Researcher: A phenylalanine sits amid aspartates on a helical face of our target, a nucleotidyltransferase domain-containing protein from Blautia.

The target sequence is: MSKLMQDLIEEYVEAIKKIYGSHVRQIILYGSYARGDFRPDSDVDIMILVDMSDLELKAYAQQLSYMTYDFNMDNDLDIKPIAKSEEMESLF

The starting nanobody is: QVQLQESGGGLVQAGGSLRLSCAASGNTSGIYRRGWYRQAPGKEREFVAAITWFGRTKYADSVKGRFTISRDNAKNTVYLQMNSLKPEDTAVYYCASSGNRYWGQGTQVTVSS

Predicted structure:
Amino acid sequence: MSKLMQDLIEEYVEAIKKIYGSHVRQIILYGSYARGDFRPDSDVDIMILVDMSDLELKAYAQQLSYMTYDFNMDNDLDIKPIAKSEEMESLF
Amino acid sequence: QVQLQESGGGLVQAGGSLRLSCAASGNTSGIYRRGWYRQAPGKEREFVAAITWFGRTKYADSVKGRFTISRDNAKNTVYLQMNSLKPEDTAVYYCASSGNRYWGQGTQVTVSS
């Protein structure tokens, strides 16, 4: 993966952190970019694990979608984010 | 919902300068890019300049070297410094965000010869 692509993915990760704040548990690159068999037109598959309920997660979907669209258009990328709930254990 | 508010337009003689502002309010955490577009009477709206949250900028060829876009992320505000203005820069200038889903009301810039 090129230095330019690495820098862009890092910028995208920072944009994710702006949206979700301290709720971000893990951000995972997967698919062809993780395997190293990507092509110029390959998707960039990113999973975002966040410490919140599924219901809370829905409130962020529009922000993630709009940010990703702008990022893709500006940088000629095809990032495909998936955000998933990964709650921490509550106090009992 | 994001609201965009432009300010700083006006009447100026050719060769003069103006500074436009675009303040964003509402749910702004998902804003990655803001841009300026302009529309002269009888013409299609055209791209002028854009800036990302991380400071990456882009300019239309017609304004490169004369216009500068900048940001103040703490105030959720972007600026367009317009120098060496020409009569052909006369237009309504619009701020846009989030894949151009949100637009301001526009501010008139008129450059007289």

How are mutations to this binder judged?

Modeller: Structures and outcomes alike come from predictions of the interface, not from measurements. Numbering runs sequentially along each chain rather than by an antibody scheme.

Researcher: What about S29→A in CDR1 with G99→H in CDR3?

Modeller: The starting nanobody has no reliable placement, so its contacts are unknown. This candidate comes out ahead in the prediction and becomes the current lead. H99 rests against target Y69 and makes a backbone hydrogen bond to D70, while A29 only grazes target K18, I19 and Q63. Histidine may supply a foothold, but neither mutation is isolated.

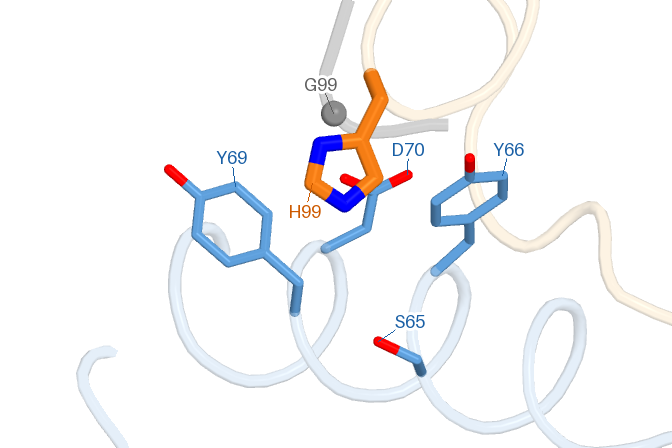
G99→H near target S65, Y66, Y69 and D70, with the old side chain gray, the new one orange and target residues blue. In every panel, a dashed line is a polar contact in that particular model; only those that persist from model to model count as bonds in the text.

Researcher: And N27→K, R56→K and R101→F?

Modeller: N27 brushes target Q63. R56, in CDR2, forms a salt bridge with target E11 and a hydrogen bond to N75, and R101 packs against and hydrogen-bonds to target Y66. The candidate falls far behind in the prediction, with no dependable placement. Losing both arginines' branched hydrogen-bonding groups may contribute.

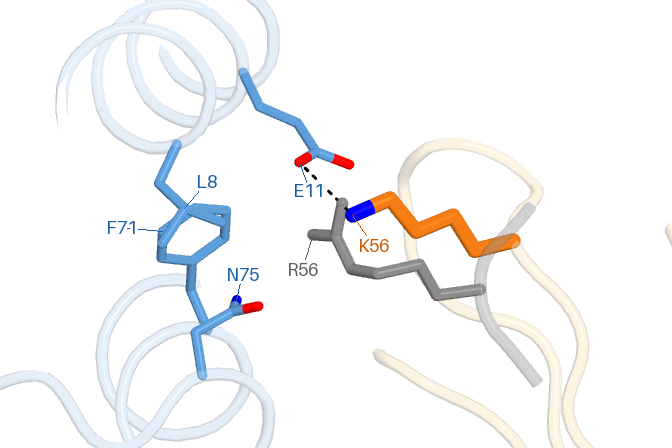
R56→K beside target L8, E11, F71 and N75.

Researcher: What does K58→H do?

Modeller: K58, in CDR2, scarcely reaches target D74. The mutation is predicted to impair binding severely, leaving the pose uncertain. So faint a contact does not explain this.

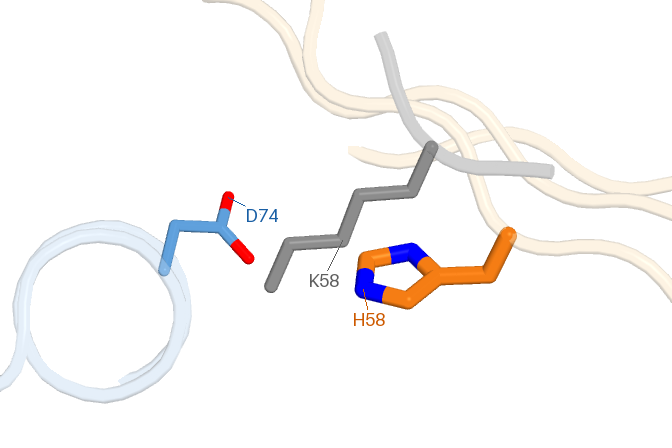
K58→H near target D74.

Researcher: How about G30→Y with F54→R?

Modeller: G30, in CDR1, makes a backbone hydrogen bond to target Q63, and F54, in CDR2, lies against target E11 and E14. The pair comes out far behind in the prediction, without a credible pose. Arginine would seem to suit glutamates, but either new side chain might fit poorly.

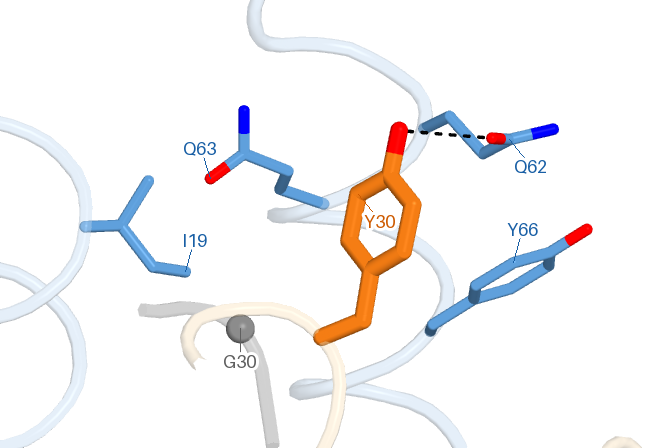
G30→Y among target I19, Q62, Q63 and Y66.

Researcher: And R56→Y with S98→T?

Modeller: R56 links to target E11 and N75, while S98, in CDR3, skims target D70. These mutations are predicted to impair binding, and the placement becomes unreliable. Tyrosine cannot keep the salt bridge, a plausible part of the cost.

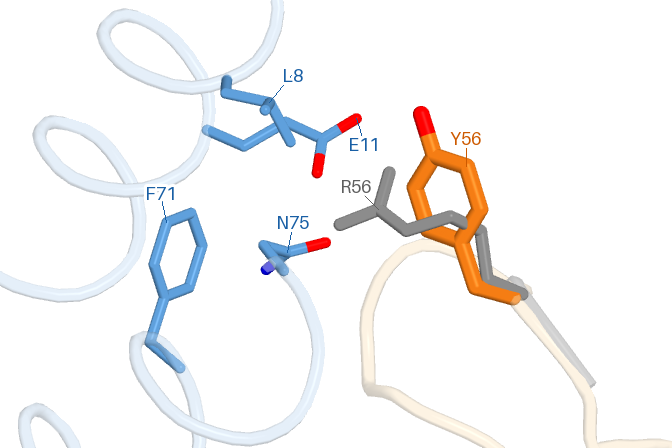
R56→Y overlaid on the earlier pose, near target E11, F71 and N75.

Researcher: What happens with W53→L?

Modeller: W53, in CDR2, leans on target K18. Leucine comes out ahead in the prediction and is carried forward. It touches both A15 and K18 on the target, although binder I31 loses a backbone hydrogen bond to K18. The smaller hydrophobic side chain probably nestles more easily against the helix.

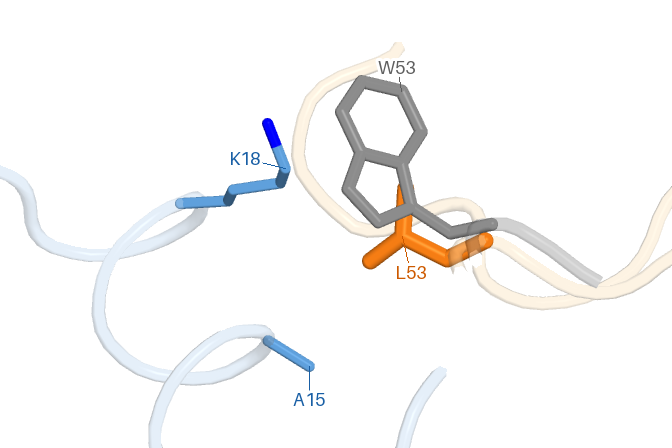
W53→L beside target A15 and K18.

Researcher: What of A29→E, F54→H and S98→W?

Modeller: A29 grazes target K18, I19 and Q63, F54 covers target E11 and E14, and S98 brushes target D70. The prediction puts this candidate far behind, with no settled pose. Added charge near an acidic surface, or added bulk in CDR3, could be responsible.

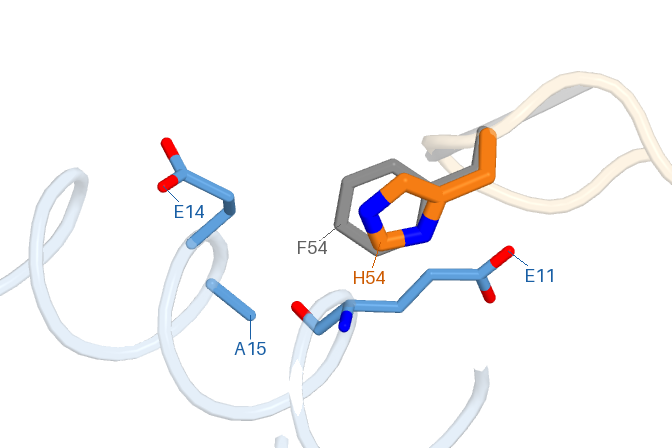
F54→H overlaid on the earlier pose, near target E11, E14 and A15.

Researcher: And S98→G alone?

Modeller: The serine has just that marginal contact with target D70. Glycine is predicted to improve binding greatly and joins the current lead. It hardly touches D70 either, and the backbone hydrogen bond to target Q63 shifts from binder G30 to A29. The contacts explain little; glycine may give the loop room or backbone freedom.

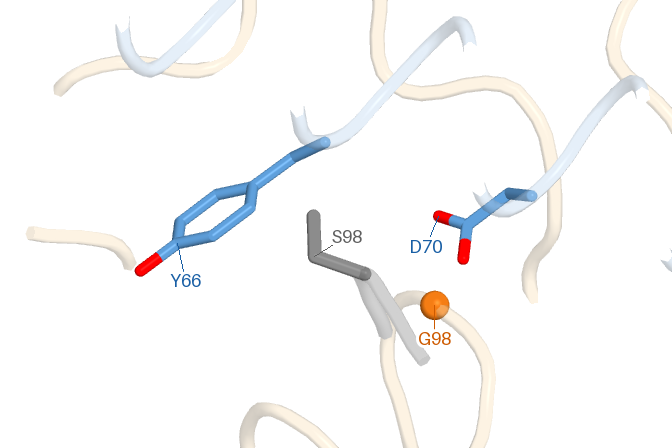
S98→G near target Y66 and D70.

Researcher: How do Y32→W, F54→L and G55→K fare?

Modeller: Y32, in CDR1, sits against target D70, F71 and D74 and hydrogen-bonds to N75. F54 meets target E11 and E14, while G55 has no lasting contact. This candidate comes out ahead in the prediction, and all three mutations are kept.

W32 covers target F71, D74 and N75, hydrogen-bonding to D74. L54 spans target E10, E11 and E14, with a backbone hydrogen bond to E11, and K55 finds no steady partner. Binder T52 now engages target E11, and L53 reaches target E14, though hydrogen bonds from the binder's A29, R56 and H99 to target Q63, N75 and D70, respectively, disappear. The loops may sit more snugly, but the credit cannot be divided here.

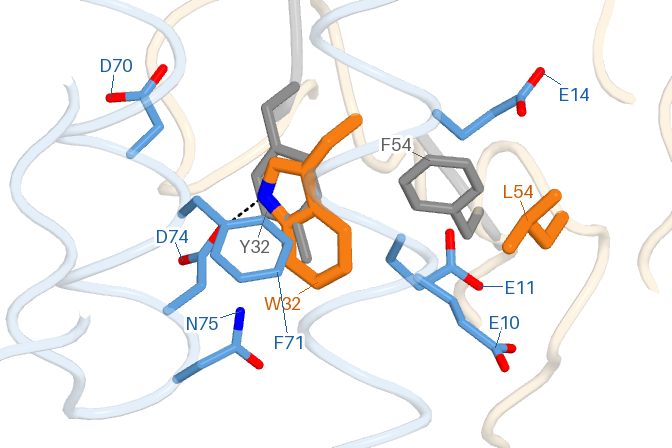
Y32→W and F54→L with target E10, E11, E14, F71, D74 and N75.

Researcher: What about N100→G?

Modeller: N100, in CDR3, has no persistent target contact. The candidate comes out about level in the prediction, so asparagine stays. Glycine also finds no partner, suggesting this side chain matters little.

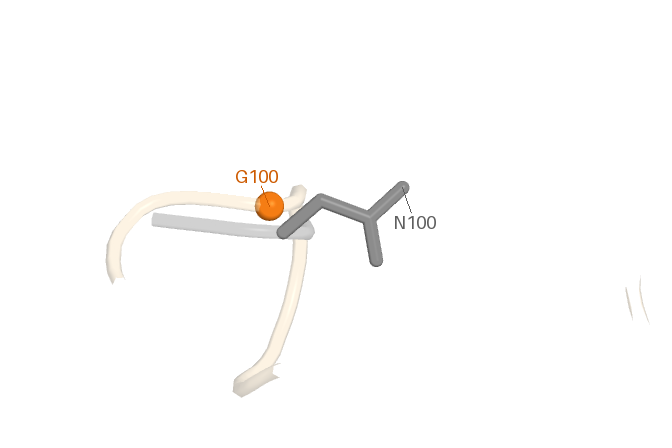
N100→G, with no target residue close enough to draw.

Researcher: And N27→D, R56→Y and G98→Y?

Modeller: N27 rests on target Q63, R56 now forms salt bridges with target D7, E10 and E11, and G98 skims target D70 and D74. The combination is predicted to impair binding heavily, and no clear pose emerges. Removing a positive charge and adding a negative one probably suits this acidic site poorly, and tyrosine may crowd CDR3.

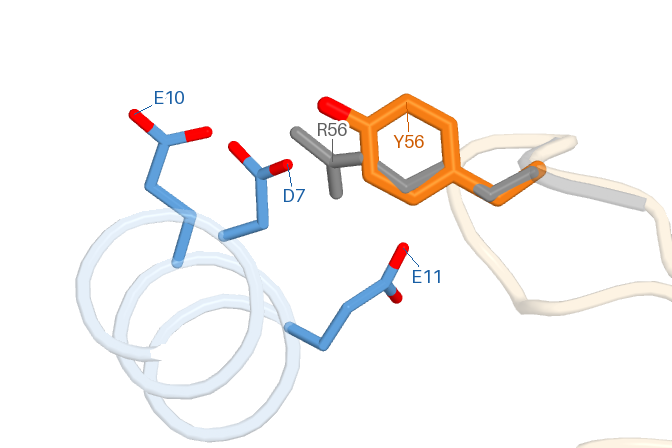
R56→Y overlaid on the earlier pose, near target D7, E10 and E11.

Researcher: What follows from R33→Q with T52→I?

Modeller: R33, in CDR1, forms a salt bridge with target D74, and T52 touches and hydrogen-bonds to target E11. This pair lands far behind in the prediction, its placement unresolved. Glutamine lacks the charge and isoleucine the hydroxyl, so either loss could matter.

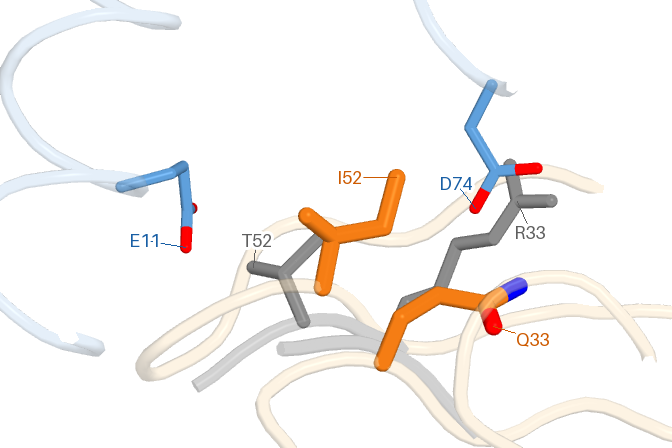
T52→I and R33→Q overlaid on the earlier pose, near target E11 and D74.

Researcher: And N27→S with L54→Y?

Modeller: N27 contacts target Q63, and L54 lies across target E10, E11 and E14. The mutations are predicted to impair binding sharply, with no trustworthy pose. Tyrosine may fit less neatly than leucine, although the similarly sized phenylalanine is accommodated in earlier leads.

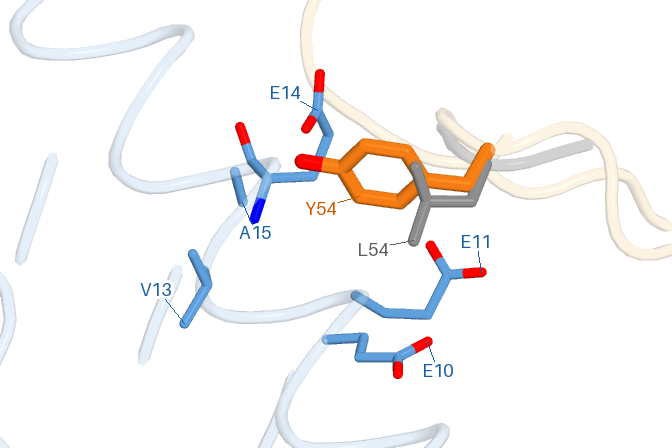
L54→Y overlaid on the earlier pose, near target E10, E11 and E14.

Researcher: How about T52→A with G98→L?

Modeller: T52 hydrogen-bonds to target E11, and G98 lightly touches target D70 and D74. The candidate trails far behind the current lead in the prediction and cannot be placed reliably. A missing hydroxyl, a crowded loop or both may be the cause.

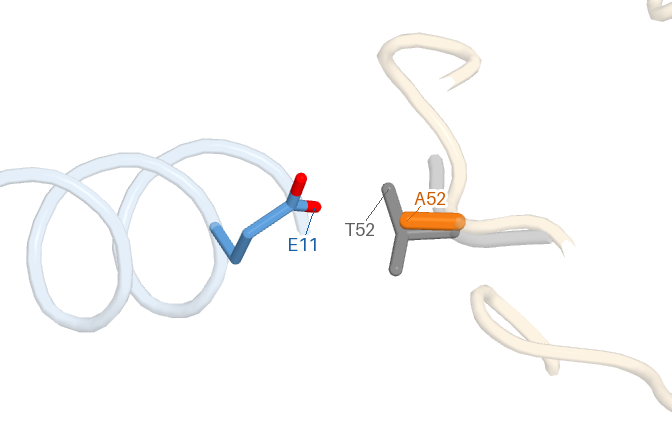
T52→A overlaid on the earlier pose, beside target E11.

Researcher: What about W32→Y with H99→Y?

Modeller: W32 covers target F71, D74 and N75, H99 lies against target Y69, D70 and M73, and both hydrogen-bond to D74. The pair comes out far behind in the prediction. Y32 touches target E11, D70, F71 and D74 and hydrogen-bonds to D74 and N75. Y99 meets target D70, M73 and D74 without histidine's hydrogen bonds. Binder T52, L54 and R56 also lose some packing, so the cost may be spread across loops.

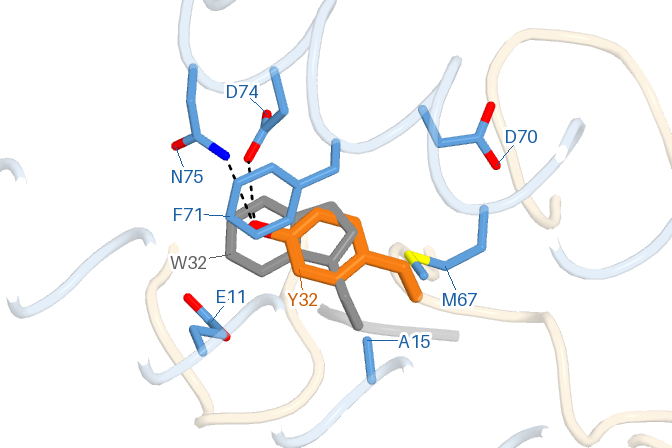
W32→Y among target E11, D70, F71, D74 and N75.

Researcher: And R101→V?

Modeller: R101 rests against target Y66 and D70, forming a salt bridge with the latter. Valine is predicted to impair binding. It holds no steady contact, and binder H99's backbone hydrogen bond moves from target D74 to D70. Arginine's reach and charge are probably both missed.

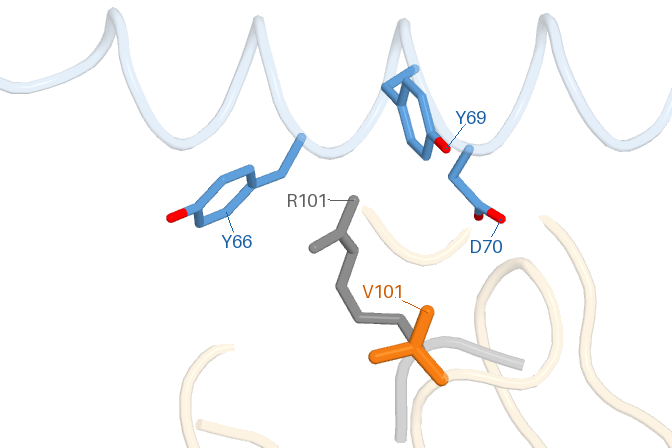
R101→V near target Y66, Y69 and D70.

Researcher: What of N27→T, L53→F and G98→A?

Modeller: N27 meets target Q63, L53 sits against target E14, A15 and K18, and G98 grazes target D70 and D74. The prediction places this candidate far behind, with an uncertain pose. Extra bulk at binder 53 or 98 is a reasonable suspect, given the earlier gains from shrinking each.

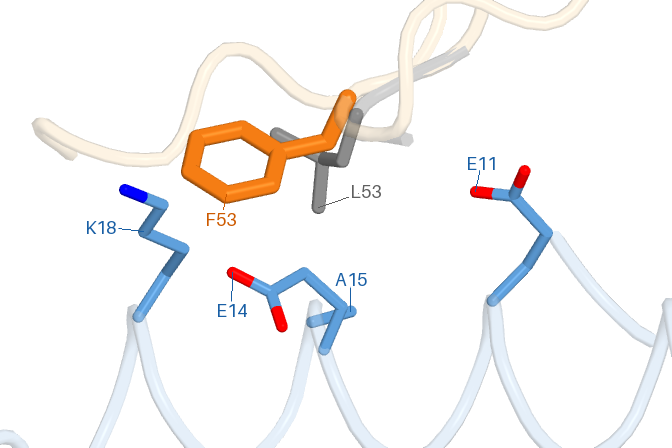
L53→F overlaid on the earlier pose, near target E14, A15 and K18.

Researcher: And W32→Y by itself?

Modeller: The tryptophan lies over target F71, D74 and N75. This reversal is predicted to impair binding greatly. Tyrosine hydrogen-bonds to target E11 and N75 and touches E11, D70, F71 and D74, but binder T52, L54 and R56 lose packing against target E11, E10 and D7, respectively. Tryptophan therefore matters in this background, perhaps by helping CDR2 seat itself.

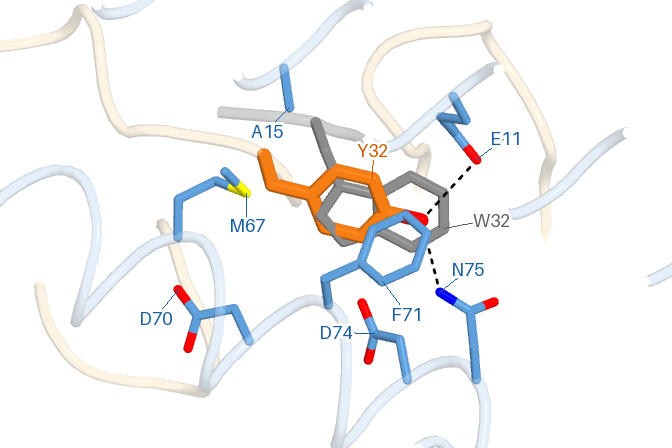
W32→Y beside target E11, D70, F71, D74 and N75.

Researcher: How about W32→S with L54→N?

Modeller: W32 covers the target patch around F71, and L54 spans target E10, E11 and E14. The candidate comes out far behind in the prediction, lacking a convincing pose. These polar replacements probably offer too little nonpolar surface for packing.

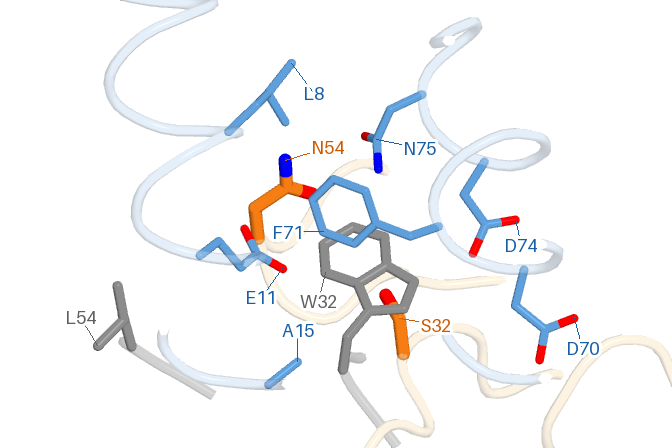
W32→S and L54→N overlaid on the earlier pose, near target E11, F71, D74 and N75.

Researcher: Which design is best overall?

Modeller: The one carrying S29→A, Y32→W, W53→L, F54→L, G55→K, S98→G and G99→H. It comes out far ahead of the start in the prediction, with a confidently modelled interface.

Its sequence is: QVQLQESGGGLVQAGGSLRLSCAASGNTAGIWRRGWYRQAPGKEREFVAAITLLKRTKYADSVKGRFTISRDNAKNTVYLQMNSLKPEDTAVYYCASGHNRYWGQGTQVTVSS

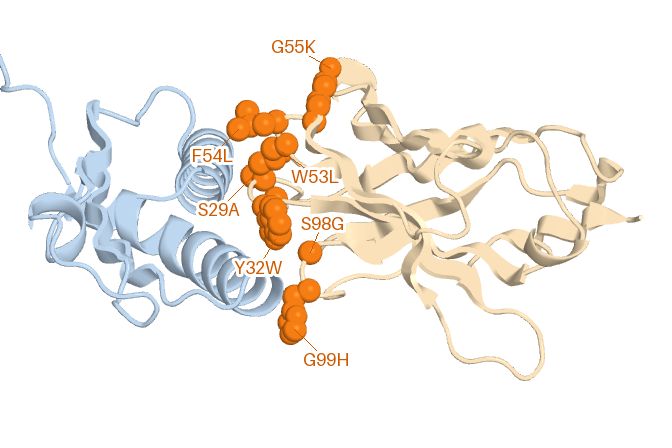
The whole final complex, with the target pale blue, the binder pale orange and side chains that differ from the start as orange spheres.

Researcher: What does this target want from a binder?

Modeller: The predictions favor positive charges and hydrogen-bond donors facing its acidic helices. Binder R56 pairs with target D7, E10 and E11, R33 with target D74, and R101 with target D70, while T52 and H99 hydrogen-bond to target E11 and D74, respectively. Of these, only R101 is changed alone.

For shape, they favor tryptophan at binder 32 over target F71, leucines at binder 53 and 54 along the helix from target E10 to K18, and glycine at binder 98, with N27 resting on target Q63. They disfavor tyrosine at 32 in the final background, valine at 101 and histidine in place of K58. Less certainly, since those mutations come in groups, they argue against replacing the other interface arginines or removing the hydroxyl at binder 52.